# Mutations in a nanobody designed against an anti-sigma factor antagonist

Target, an anti-sigma factor antagonist from Actinospica: MTPLEVQVDRDRPQAAVVTVRGEIDLTSAPRLREALIPAVEQGTTVLELSGVDFCDSSGLRVLVEAGHTARDGATSLRLAAVSPAVMQVLELVSAVEFFAMFPDVETALKD

Starting nanobody, numbered sequentially along the chain: QVQLQESGGGLVQPGGSLRLSCAASGSISSILLMGWYRQVPGKERELVATITNKGETEFADSARGRFTISRGNAKNTVYLQMNNLKPEDTAVYYCWSLDLYLSTPDTWGQGTQVTVSS

All structures were computer models, and all effects on binding were predicted from those models rather than measured.

## Design 1: N to M at position 53, E to N at position 58

In the binder's CDR2, N53 hydrogen-bonded to the backbone of target V93. E58 hydrogen-bonded to target S57, despite lying near the like-charged target D56. Relative to the starting design, the mutations weakened the predicted interaction. The complex could not be modelled reliably, but lost hydrogen bonds may have outweighed any relief of repulsion.

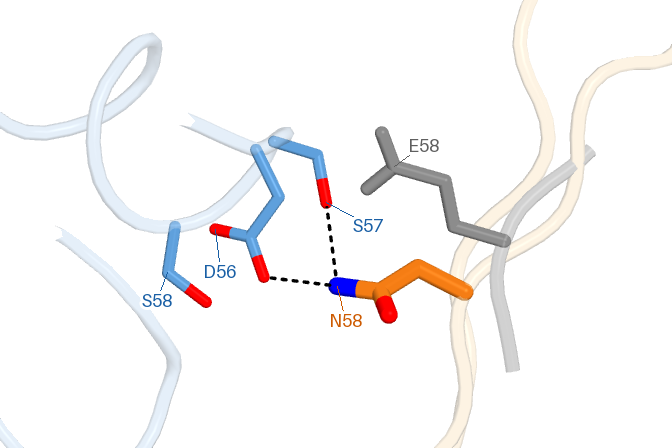
E to N at position 58 beside target D56, S57 and S58, with the old side chain gray, the new one orange and the target blue. Only one of the repeated predictions is pictured each time, with dashes for its possible hydrogen bonds; some don't hold up in repeat predictions, and the text doesn't count them.

## Design 2: T to D at position 52, E to F at position 56, L to H at position 102

Binder T52 and E56 in CDR2 touched target V93 and L92, respectively, while the L102 backbone in CDR3 hydrogen-bonded to target H68. With these mutations, the binder was expected to bind less tightly. Its placement was uncertain, though a carboxylate beside the nonpolar V93 was one plausible cost.

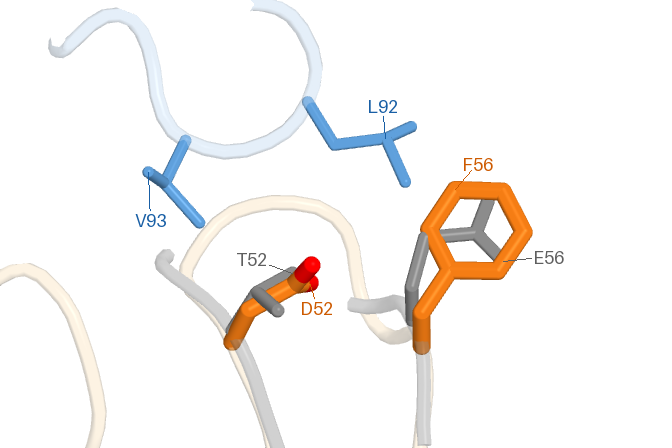
T to D at position 52 and E to F at position 56, with target L92 and V93.

## Design 3: E to D at position 58, L to R at position 100

Binder E58 bonded to target S57, and L100 in CDR3 rested against target V64, A95 and F98. The predicted verdict was a greatly impaired binder. No dependable structure emerged. Arginine probably suited that hydrophobic patch poorly, and the shorter aspartate may have fallen short of S57.

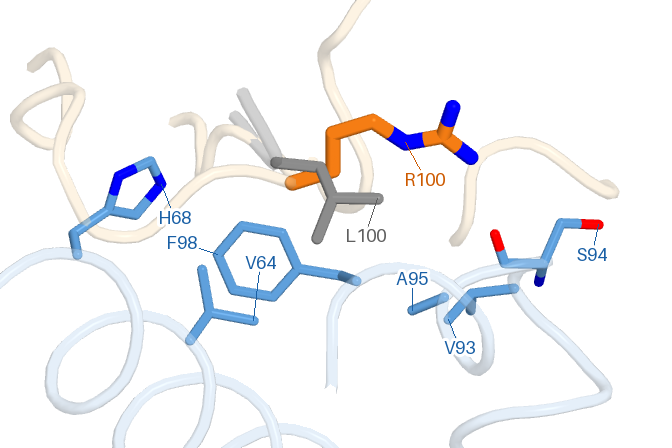
L to R at position 100, overlaid on the earlier design's pose, with target V64, H68, V93, S94, A95 and F98.

## Design 4: L to Y at position 98, P to I at position 105

In CDR3, binder L98 lay against target R61 and V64, and P105 against target H68. In short, much worse binding was likely. The new contacts could not be established, but tyrosine may have crowded the target helix, and removing proline may have loosened the loop.

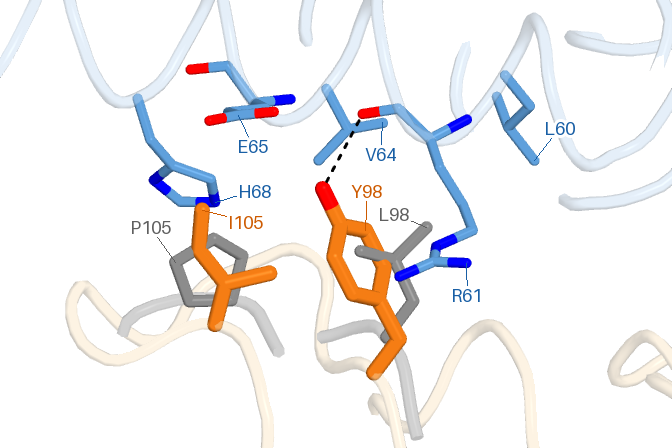
L to Y at position 98 and P to I at position 105, with target L60, R61, V64, E65 and H68.

## Design 5: L to S at position 98, Y to E at position 101, L to M at position 102

Binder L98 contacted target R61 and V64, Y101 met target F98, and the L102 backbone bonded to target H68. Together, the mutations were predicted to reduce affinity. The binding geometry remained unresolved, although serine and glutamate would both offer less nonpolar surface than the residues they replaced.

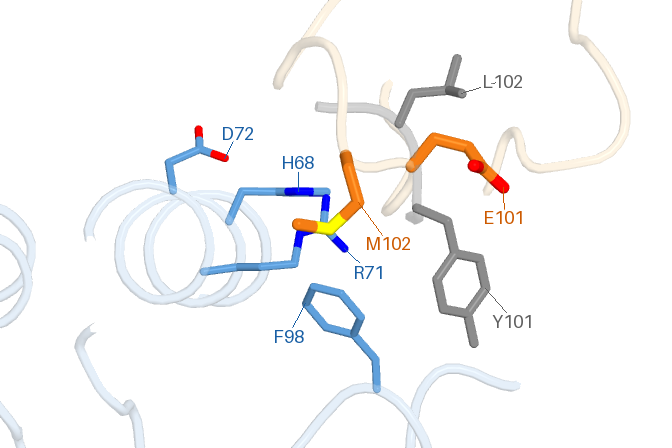
L to M at position 102 and Y to E at position 101, overlaid on the earlier design's pose, with target H68, R71, D72 and F98.

## Design 6: L to V at position 33, T to F at position 52, D to N at position 106

Binder L33 in CDR1 touched target S57 and L60, T52 touched target V93, and D106 in CDR3 formed a salt bridge with target R61. In the model, the mutated binder held the target about as firmly as before, and the starting design was retained.

F52 spread across target S57, L92 and V93. However, V33 only grazed L60, N106 met R61 without a salt bridge, and hydrogen bonds from binder T50 and D99 disappeared. The ring's wider coverage may have offset these losses.

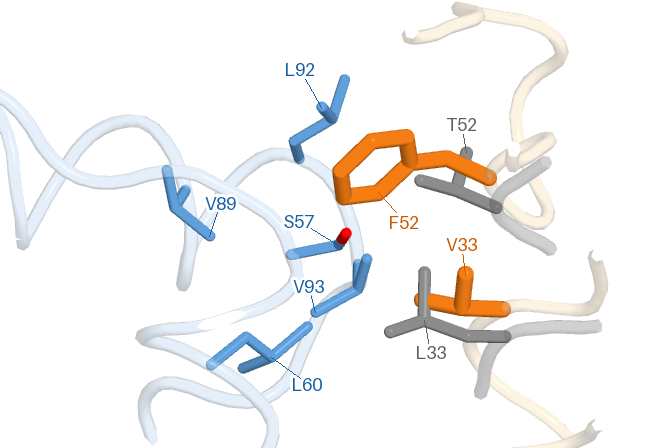
T to F at position 52 and L to V at position 33, with target S57, L60, V89, L92 and V93.

## Design 7: N to Q at position 53, L to N at position 98, L to H at position 100

Binder N53 bonded to the backbone of target V93, while L98 and L100 flanked target V64. Relative to the best design so far, the mutations made the predicted interaction much weaker. No trustworthy complex was obtained. Making both leucines polar probably left V64 and its neighbors without a hydrophobic partner.

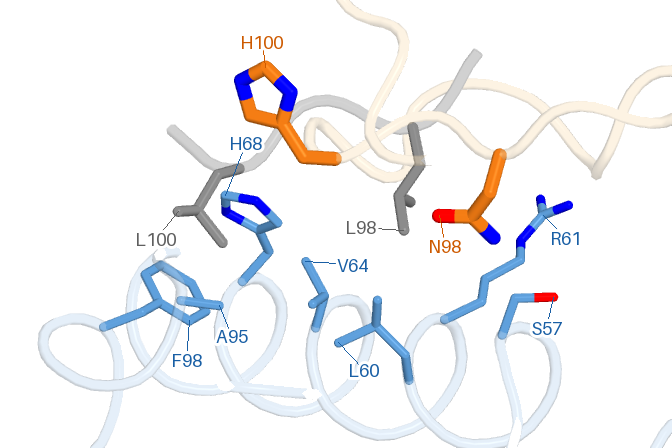
L to H at position 100 and L to N at position 98, with target S57, L60, R61, V64, H68, A95 and F98.

## Design 8: N to Y at position 53, L to W at position 102

Binder N53 bonded to the backbone of target V93, and L102 used its own backbone to bond to target H68. With the two aromatic replacements, the binder was expected to bind less tightly. The model could not place it with confidence, so crowding by either ring remained a conjecture.

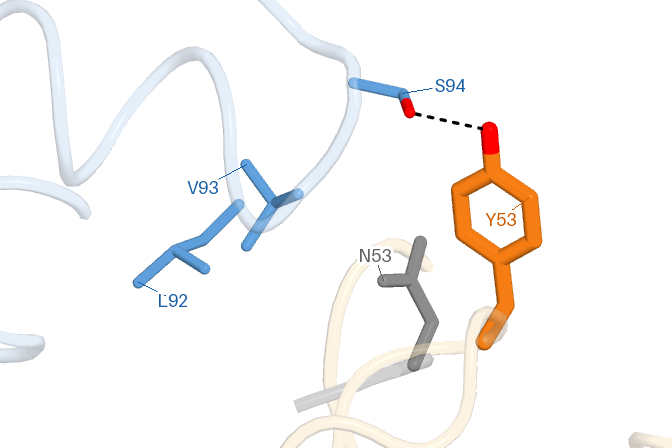
N to Y at position 53, with target L92, V93 and S94.

## Design 9: E to T at position 58, L to S at position 100, L to F at position 102

Binder E58 bonded to target S57, L100 covered target V64, A95 and F98, and the L102 backbone bonded to target H68. The computed verdict was an impaired binder. Its orientation was uncertain, but the shorter side chains at 58 and 100 may have failed to reach their partners.

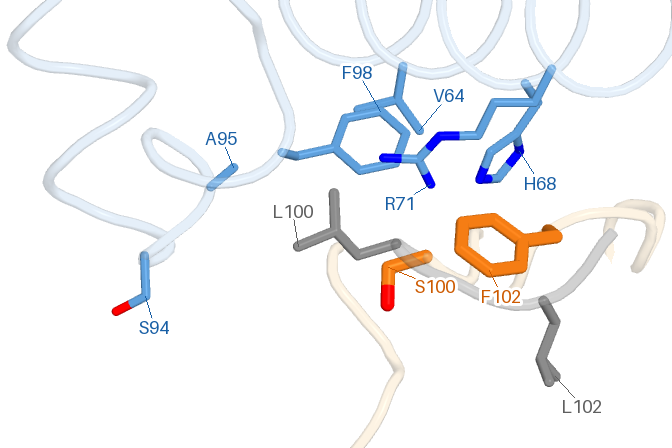
L to S at position 100 and L to F at position 102, with target V64, H68, R71, S94, A95 and F98.

## Design 10: T to V at position 50, T to Y at position 52

In CDR2, binder T50 hydrogen-bonded to target S57, and T52 touched only target V93. In brief, much better binding was likely, and this became the best design so far.

V50 still touched S57, without the hydrogen bond. Y52 lay across target S57, L92 and V93 and hydrogen-bonded to the S57 backbone. Binder L98 gained contact with target L60 as L32 and L33 lost it, and binder Y37 lost its bond to target R61. Tyrosine probably helped by pairing a broad ring with a hydroxyl that phenylalanine lacked, although its effect was not separated from that of V50.

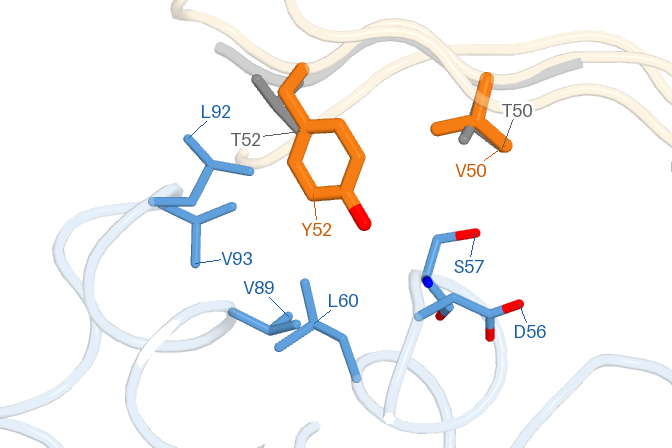
T to Y at position 52 and T to V at position 50, with target D56, S57, L60, V89, L92 and V93.

## Design 11: K to R at position 54, L to G at position 102

In design 10, binder K54 in CDR2 lay against target L92, and the L102 backbone bonded to target H68. The pair of mutations was predicted to enhance affinity and was carried forward.

R54 only brushed L92, and G102 preserved the backbone bond, which evidently needed no side chain. These contacts did not explain the gain, though glycine may have eased the loop's conformation.

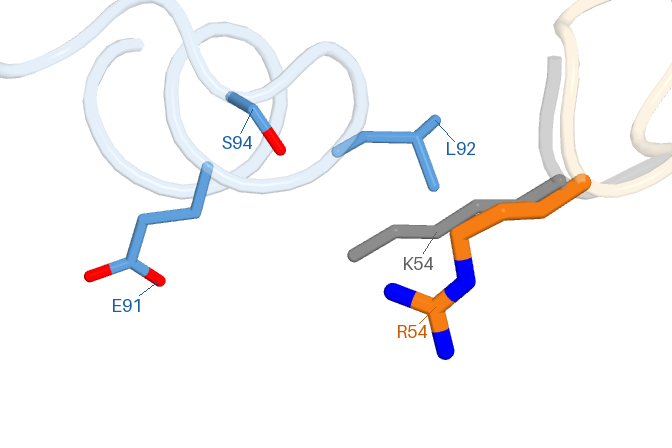
K to R at position 54, with target E91, L92 and S94.

## Design 12: E to L at position 58, Y to S at position 101

Binder E58 bonded to both the side chain and backbone of target S57, and Y101 rested on target F98. With these mutations, the binder was predicted to hold the target far less firmly than design 11. No reliable arrangement was found. Leucine could not supply those hydrogen bonds, and serine probably gave up the aromatic contact.

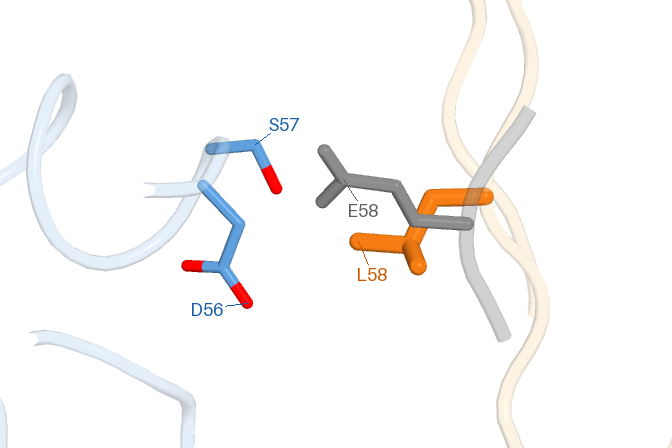
E to L at position 58, with target D56 and S57.

## Design 13: Y to T at position 52, E to V at position 56

Binder Y52 bonded to the backbone of target S57 and covered target L92 and V93, while E56 touched L92. Relative to the best design so far, the mutations weakened the predicted interaction.

V56 still met L92, but T52 reached only V93. Contacts returned at binder L33, Y37 and N53, apparently without making up for the lost ring and hydroxyl bond.

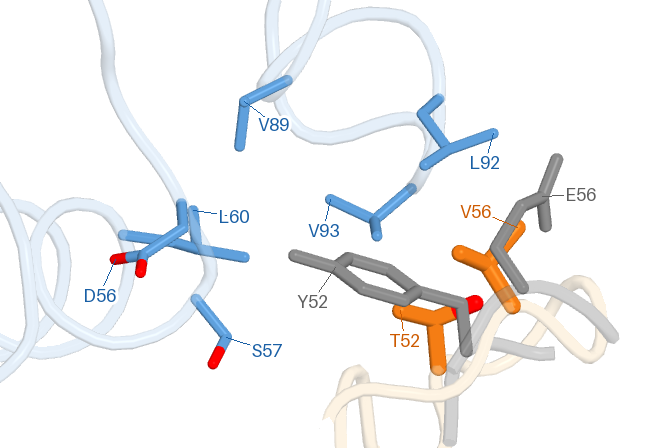
Y to T at position 52 and E to V at position 56, with target D56, S57, L60, V89, L92 and V93.

## Design 14: E to K at position 58, P to N at position 105

Binder E58 bonded to target S57 near target D56, and P105 touched target E65 and H68. With both replaced, the binder was expected to bind much less tightly.

K58 formed no salt bridge with D56, lost the S57 bonds and merely skimmed target L92. N105 kept only E65, and binder framework residue L47 lost contact with target L26. The S57 bonds may have mattered more than the nearby like charge.

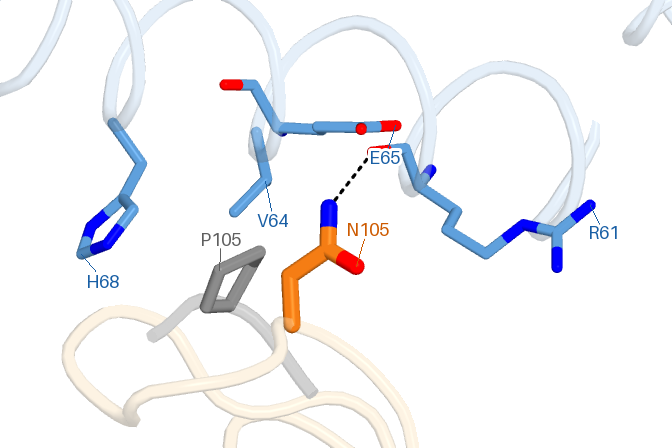
P to N at position 105, with target R61, V64, E65 and H68.

## Design 15: L to R at position 98, T to I at position 104

Binder L98 sat against target L60, R61 and V64, while T104 in CDR3 made only glancing contact with target H68. The predicted verdict was a severely impaired binder. The complex was too uncertain to interpret, but arginine would have brought a positive charge to a largely nonpolar site beside R61.

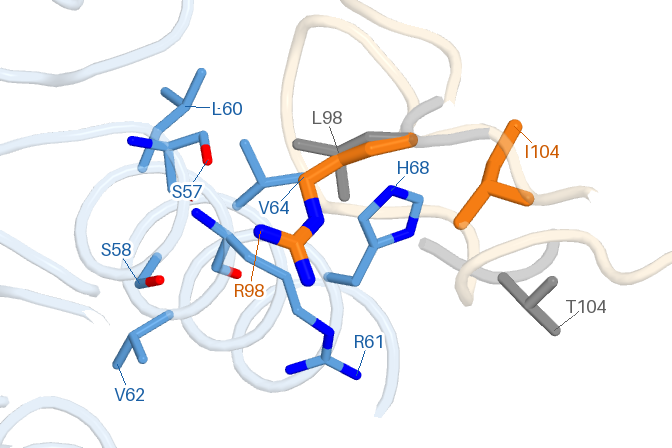
L to R at position 98 and T to I at position 104, overlaid on the earlier design's pose, with target S57, S58, L60, R61, V62, V64 and H68.

## Design 16: Y to V at position 52, L to H at position 100

Binder Y52 linked target S57, L92 and V93. L100 touched target F98 and bonded through its backbone to target H68. In short, far worse binding was likely.

V52 retained only V93. H100 still met F98, but its backbone bond moved to target R71. Reduced coverage at 52 and a more polar residue at 100 may both have contributed.

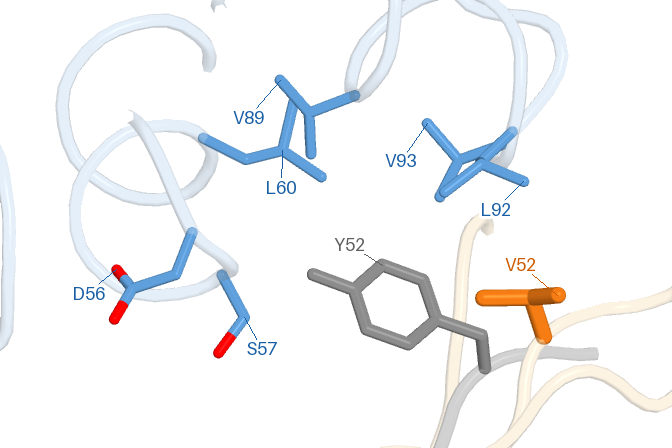
Y to V at position 52, with target D56, S57, L60, V89, L92 and V93.

## Design 17: L to I at position 32, D to S at position 99, S to D at position 103

Binder L32 in CDR1 touched target V93. In CDR3, the D99 backbone bonded to target H68, which S103 approached only loosely. The three mutations together were predicted to enhance affinity over design 11 and were kept.

I32 and S99 preserved their predecessors' contacts, and D103 grazed target H68 and D72. Binder L33 regained target S57 and L60, and Y37 again bonded to target R61, while L98 lost L60 and G102 lost its H68 bond. A small resettling of the interface may have helped, but no single mutation could be credited.

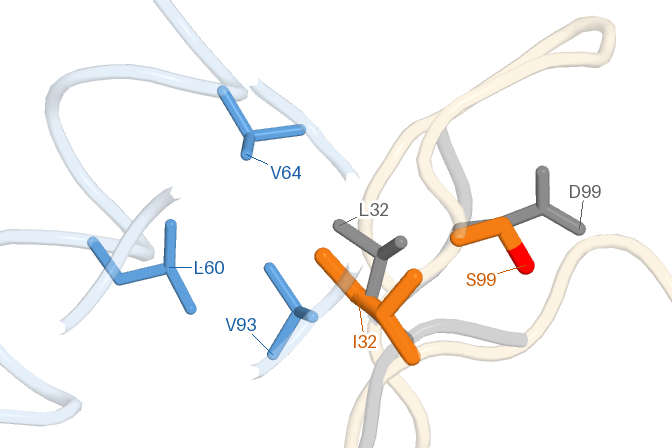
L to I at position 32 and D to S at position 99, with target L60, V64 and V93.

## Final design and target preferences

Design 17, which accumulated the mutations of designs 10, 11 and 17, was the best overall. Its interface was modelled with confidence, and it was predicted to bind far better than the starting nanobody.

Final sequence: QVQLQESGGGLVQPGGSLRLSCAASGSISSIILMGWYRQVPGKERELVAVIYNRGETEFADSARGRFTISRGNAKNTVYLQMNNLKPEDTAVYYCWSLSLYGDTPDTWGQGTQVTVSS

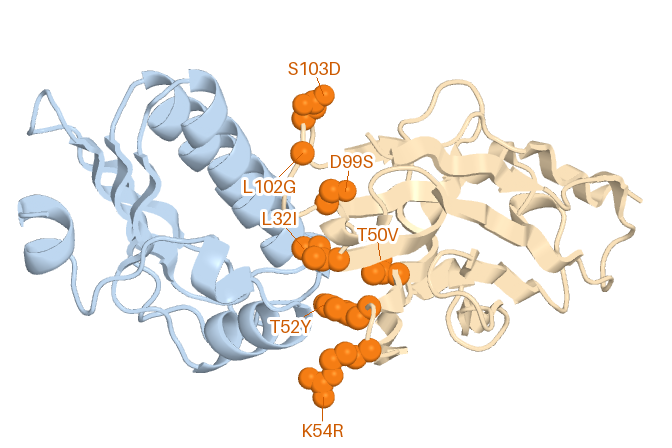
The final complex, with the target pale blue, the binder pale orange and side chains that differ from the start as orange spheres.

Every design combined mutations, so preferences at single positions remained inferences. In CDR2, the predictions favored tyrosine at binder position 52, alongside V50, to cover target L92 and V93 and bond to the backbone of target S57. They also favored glutamate at 58, bonded to S57 despite the neighboring target D56.

In CDR3, they favored leucines at 98 and 100 and tyrosine at 101 against the nonpolar surface of target V64, A95 and F98. Target H68 was engaged by binder P105 and backbone hydrogen bonds, with small side chains accepted at 99 and 102. Target R61 was held by binder Y37, W96 and the D106 salt bridge, and CDR1 supplied aliphatic contacts to target L60 and V93.

The predictions disfavored designs with polar or charged replacements at 98, 100 or 101, a small side chain in place of Y52, bulky replacements at 102, or loss of N53, E58 or P105.